# Side-chain swaps in a minibinder against an Arabidopsis MI domain

The binder covered a surface of loops and adjoining helices on the MI domain of Arabidopsis thaliana MA3 domain-containing translation regulatory factor 3. All structures and binding effects described here were computed, and none was measured at the bench.

Target sequence: DAKDKISNLLEEYESSGLVSEACKCIHELGMPFFNHEVVKKALVMGMEKKKDKMMLDLLQESFSEGLITTNQMTKGFTRVKDGLEDLALDIPNAKEKFNDYVEYGKKNGWVSSSFLTSLTE

Starting binder, 85 residues: SEETERVVKIFRELAKSDEKLLSFLKFVEKNAEDSDLKFIIEEMIEDFKEQGSAAVEEQITNLKLSAPEHREALLKEYELFKEQN

Computed backbone of the complex, before any changes:
Amino acid sequence: DAKDKISNLLEEYESSGLVSEACKCIHELGMPFFNHEVVKKALVMGMEKKKDKMMLDLLQESFSEGLITTNQMTKGFTRVKDGLEDLALDIPNAKEKFNDYVEYGKKNGWVSSSFLTSLTE
Amino acid sequence: SEETERVVKIFRELAKSDEKLLSFLKFVEKNAEDSDLKFIIEEMIEDFKEQGSAAVEEQITNLKLSAPEHREALLKEYELFKEQN
């Protein structure tokens, strides 16, 4: 299914480091309703595997090529935010990492400068 | 393509009535066996609940960019929906 294909794509990218190949795979999937899932899984994977830069680079390249839109970025970030308390159970600094990711996204135009980074402190 | 144009036409016609569009989406959510189609429908329902009719044009754009099997599955569900409604 589509979620499995997205997970496989990101695992291959983690192994290869080949950003353009990962972007080609996102485009070839033809599953734009799932692009926010790509965003969500990339952010979570970056936190879990301490591969922050690698995953942010993929998202930036996908954004710059027009493969993933601002709306899709916002939706993906929101999905991570909504599950952040559960993530923090397994990743102690998940909230801090998420705040850093949001600031990076604001700087690069992925999300609005008014995007809310935390539910509460 | 012809199937793309047909999906867009159907969706726009349904979207003239919030009740009719939601009725169709809920029909597909309940009856579809394909997990990807169910996911797509769940996202459409959520987006419509949050944004109302403003969500429709983005959903149409996404339908146009989707793989043909998703559009074909939706057309099949629409034919079943018409038979019951």

At the start, binder helices 3 and 4 lay against a nonpolar target loop, M31 to F34. Acidic side chains on helix 3 paired with target K75 and R79. Each design below was made from the best one so far, called the baseline, and compared with it.

Design 1. Put simply, D36R+F39E+N62M left predicted binding about as before. Binder R36 traded its contacts with target D1, A2 and F34 for M31, while E39 kept target F34 but brought a negative charge near target D1. Binder M62 stayed on target P32 and F33 and also reached Q72. The salt bridges to target R79 disappeared as binder E58 gained hydrogen bonds, so gains may have offset losses. The swaps were not kept.

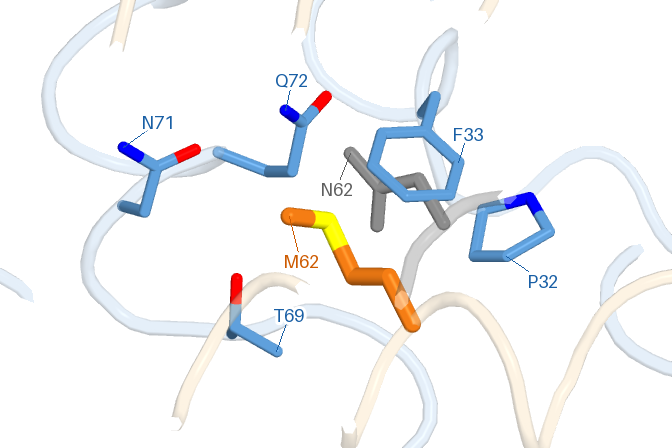
Binder swap N62M, with the old side chain in gray, the new one in orange, and target P32, F33, T69, N71 and Q72 in blue. In every panel, a dashed line is a polar contact in that particular model; the text follows the consensus of the predictions, so the two can differ.

Design 2. The binder bearing I40W+L63V+A67H was predicted to engage the target far less tightly than the baseline, and was dropped. Binder I40 and L63 had both rested on target F33, and the backbone of binder A67 had hydrogen-bonded to that of target G30. The new binder could not be placed reliably. Changing side-chain sizes around this loop may have spoiled the fit, but no single swap could be blamed.

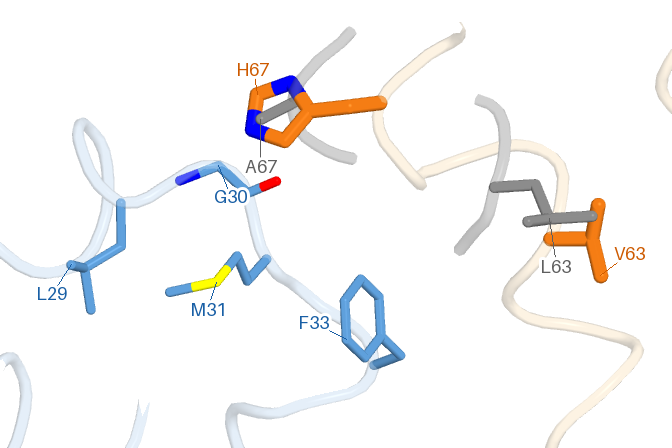
Binder swaps A67H+L63V beside target L29, G30, M31 and F33.

Design 3. The F39G+E72I variant gained predicted affinity and became the baseline. Binder F39 had leaned on target K3, F34 and H36, whereas glycine only grazed F34. Binder E43 now met target F34, and binder D36 formed a salt bridge with target K5. Removing the ring may have let helix 3 settle more favorably. Binder position 72 had no lasting target contact in either form, though an indirect contribution remained possible.

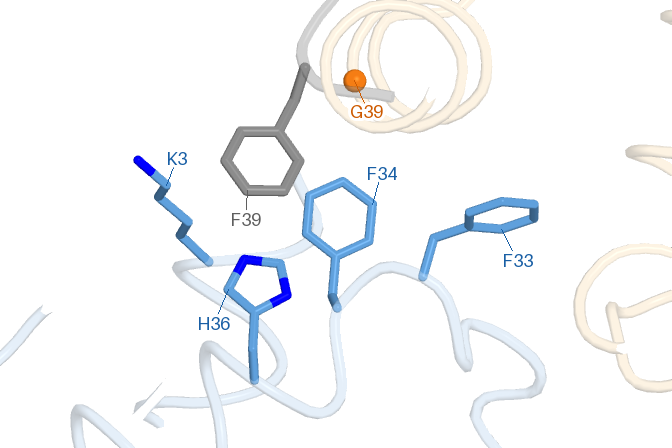
Binder swap F39G with target K3, F33, F34 and H36.

Design 4. I40K+N62M made the binder stick far less tightly in the prediction, and was discarded. No trustworthy bound arrangement emerged. Binder I40 had touched target F33, and binder N62 had touched P32 and F33. Because M62 had been tolerated in design 1, the likelier cause was the lysine, whose charge would be costly to bury against an aromatic ring in a nonpolar patch.

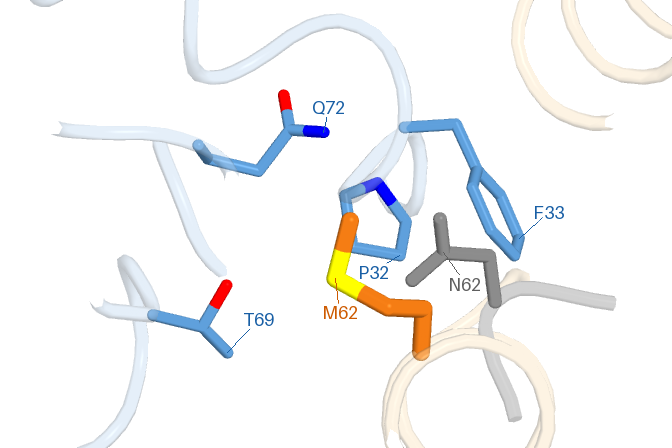
Binder swap N62M near target P32, F33, T69 and Q72.

Design 5. With T61R+L65M, the modelled binder engaged the target more tightly than the baseline, and both swaps were carried forward. Binder T61 had made no persistent contact, but the longer arginine hydrogen-bonded to the backbone of target G66. Binder L65 had only brushed target G30 and P32, while the flexible methionine settled against P32. Either contact, or both, could have supplied the gain.

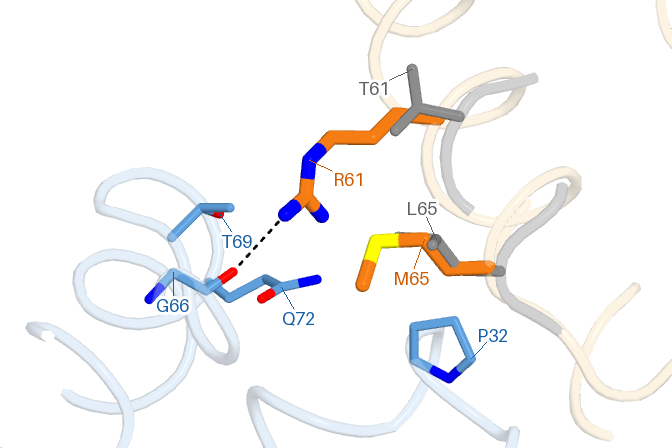
Binder swaps T61R+L65M with target P32, G66, T69 and Q72.

Design 6. The S66Y+A67T variant lost a great deal of predicted affinity and was set aside. Binder S66 had skimmed target G30, P32 and F33, next to the backbone hydrogen bond from binder A67 to target G30. The new complex was too uncertain to read contacts from. A binder loop lying this close to the target may have lacked room for larger side chains.

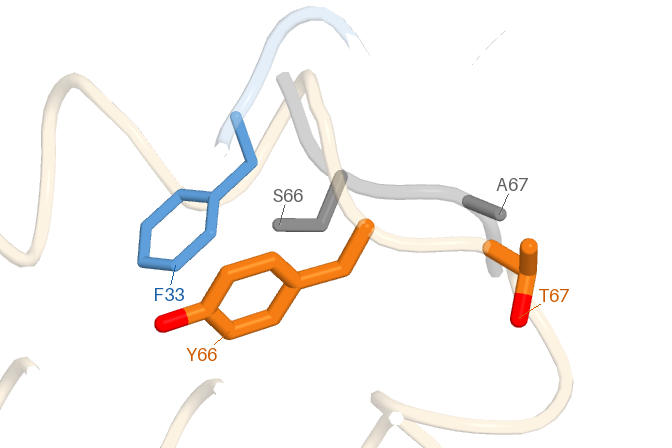
Binder swaps S66Y+A67T near target F33, with the old binder overlaid on the new pose.

Design 7. In short, E3D+Q59H was expected to leave the binder sticking much as before, so the baseline stood. Binder position 3 stayed out of the interface. Binder H59 touched target F33 more lightly than the glutamine had, and contact with target F34 passed from binder E43 to I40.

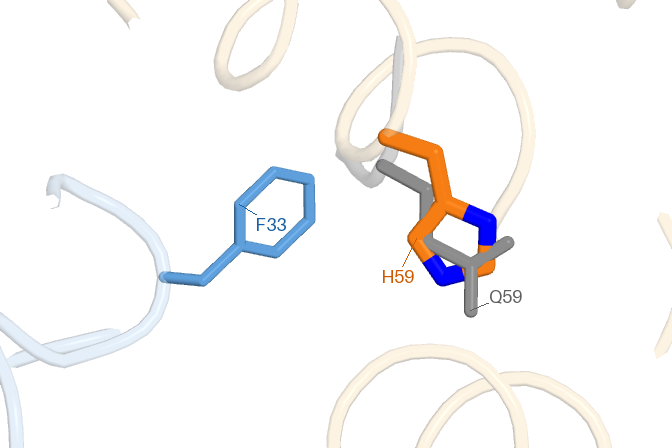
Binder swap Q59H next to target F33.

Design 8. The binder carrying S17D+H70F+L80K was computed to engage the target about as tightly as the baseline, and was not adopted. Binder H70 had rested on target M31, whereas phenylalanine met target F33, plausibly an even trade between nonpolar partners. Binder positions 17 and 80 had no stable contact before or after.

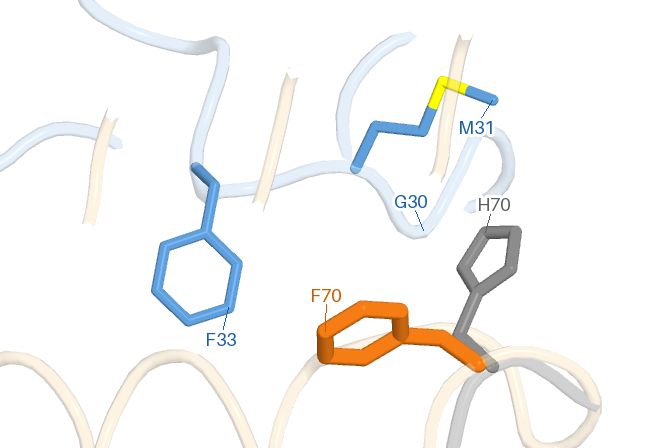
Binder swap H70F with target G30, M31 and F33.

Design 9. The I40W+M44W variant suffered a large loss of predicted affinity and was not kept. Binder I40 and M44 had both pressed on target F33. W40 still did, but W44 no longer held the target. The hydrogen bond from binder E43 to target H36 also went, as did the salt bridge from binder E46 to target R79. The bulky rings may have nudged helix 3 away from its polar partners.

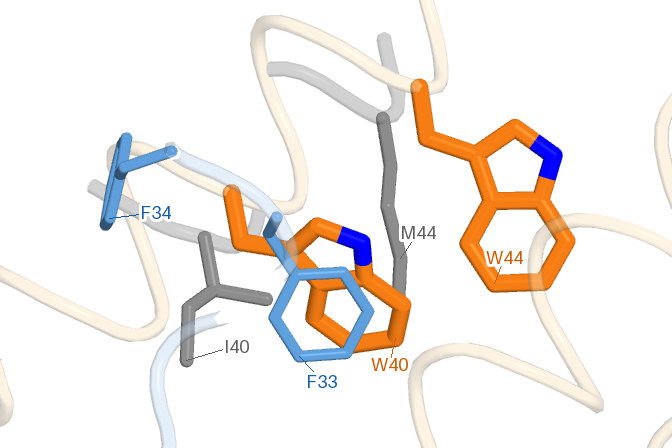
Binder swaps I40W+M44W beside target F33 and F34.

Design 10. Put simply, T4R+D36Y+N62L made little difference to predicted binding, and the baseline stayed. Binder Y36 replaced the salt bridge to target K5 with a hydrogen bond and spread across target D1, A2, K5 and M31. Binder L62 kept target P32 and F33 but could not hydrogen-bond to Q72 as the asparagine had. Binder R61 lost its bond to target G66, and binder position 4 remained uninvolved. Broader packing may have made up for the lost polar contacts.

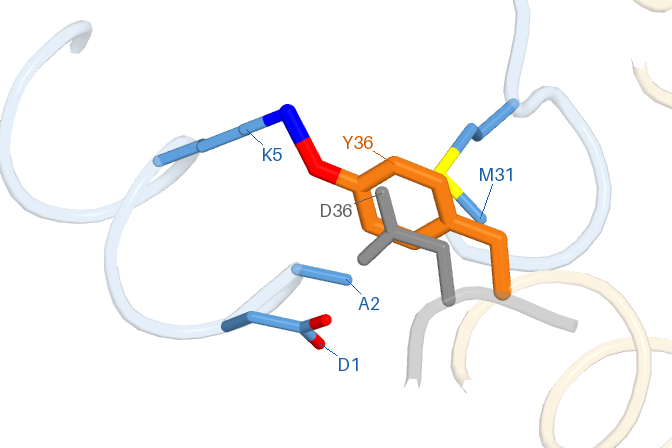
Binder swap D36Y with target D1, A2, K5 and M31.

Design 11. The binder bearing E2A+V56L+Q59H was predicted to engage the target more tightly than the baseline, and replaced it. Binder H59 lay against target F33, as the glutamine had, and binder positions 2 and 56 formed no lasting contacts. Binder I40 regained target F34, and binder D36 bonded to the backbone of target A2. Those shifts had also accompanied Q59H in design 7 without benefit, so the contacts did not explain this gain.

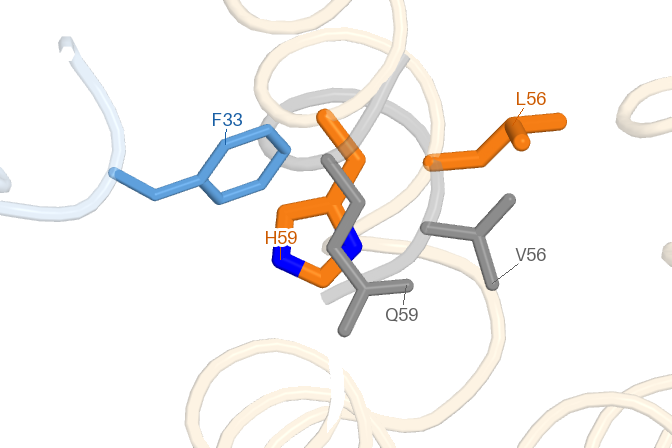
Binder swaps V56L+Q59H near target F33.

Design 12. The F27Y+K49E variant roughly kept its predicted affinity and was not carried forward. Neither binder position held the target before or after. Elsewhere, binder S35 gained a hydrogen bond to target D1, while contacts including the bond from binder E43 to target H36 lapsed at no evident cost.

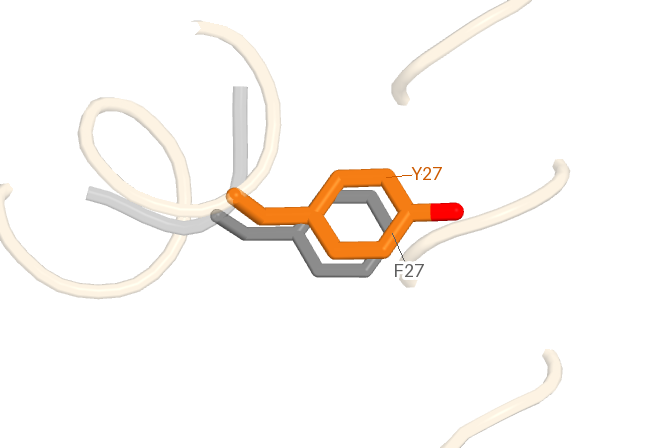
Binder swap F27Y, with no target residue near enough to be drawn.

Design 13. H59I+R61Y made the modelled binder stick less tightly, so the baseline was retained. Binder I59 still met target F33. Binder Y61, however, only brushed target G66 and T69 and lacked the arginine's backbone hydrogen bond. Nearby, binder E58 lost its hydrogen bonds to target T69 and N71. Weakening this polar edge was a plausible cause, although neither swap was tested alone.

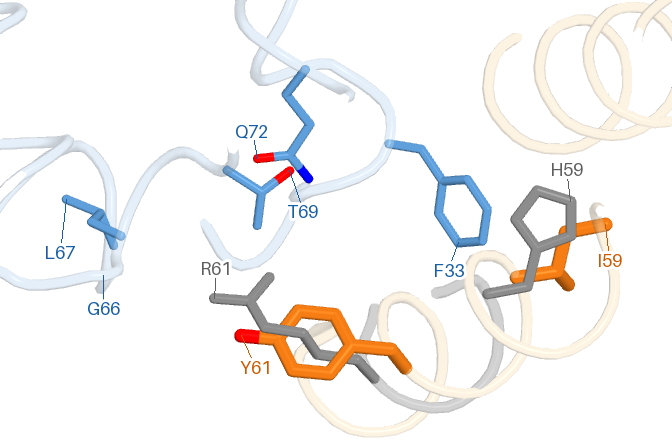
Binder swaps H59I+R61Y with target F33, G66, L67, T69 and Q72.

Design 14. With R61T+N62D, the binder was predicted to engage the target far less tightly than the baseline, and was dropped. Returning binder position 61 to threonine removed the bond to target G66. Binder D62 stayed on target P32 and F33 but lost the hydrogen bond to Q72. Uncharged methionine and leucine had been tolerated there, so a charge against the nonpolar loop may have added to the cost of losing the arginine.

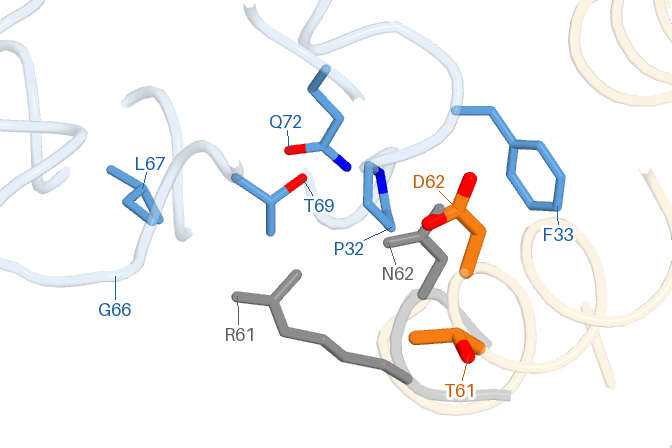
Binder swaps R61T+N62D with target P32, F33, G66, L67, T69 and Q72.

The best binder overall was design 11, which carried E2A+F39G+V56L+Q59H+T61R+L65M+E72I. It was predicted to bind far better than the start, and its interface was modelled with confidence.

Final binder: SAETERVVKIFRELAKSDEKLLSFLKFVEKNAEDSDLKGIIEEMIEDFKEQGSAALEEHIRNLKMSAPEHRIALLKEYELFKEQN

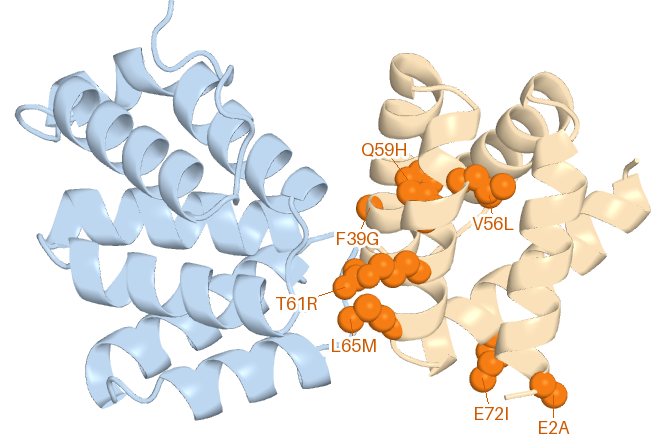
The whole final complex, with the target in pale blue, the binder in pale orange and side chains that differ from the start as orange spheres.

The predictions favored a binder that surrounded target F33 with uncharged side chains of moderate size: I40, M44, H59, N62 and L63. Binder M65 covered target P32, and a compact S66 and A67 loop brought the binder backbone to target G30. Around this center, the favored designs kept acidic E43, E46 and D47 facing target K75 and R79. They also offered hydrogen bonds from binder E58 to target T69 and N71, and from the long R61 to the backbone of target G66. Binder position 39 needed no aromatic ring, and positions 36 and 70 tolerated change.

Because every swap came in company, the things to avoid were inferences. The predictions disfavored combinations that put charge at binder position 40 or 62, tryptophan at 40 and 44, larger side chains at 66 and 67, or tyrosine or threonine in place of R61.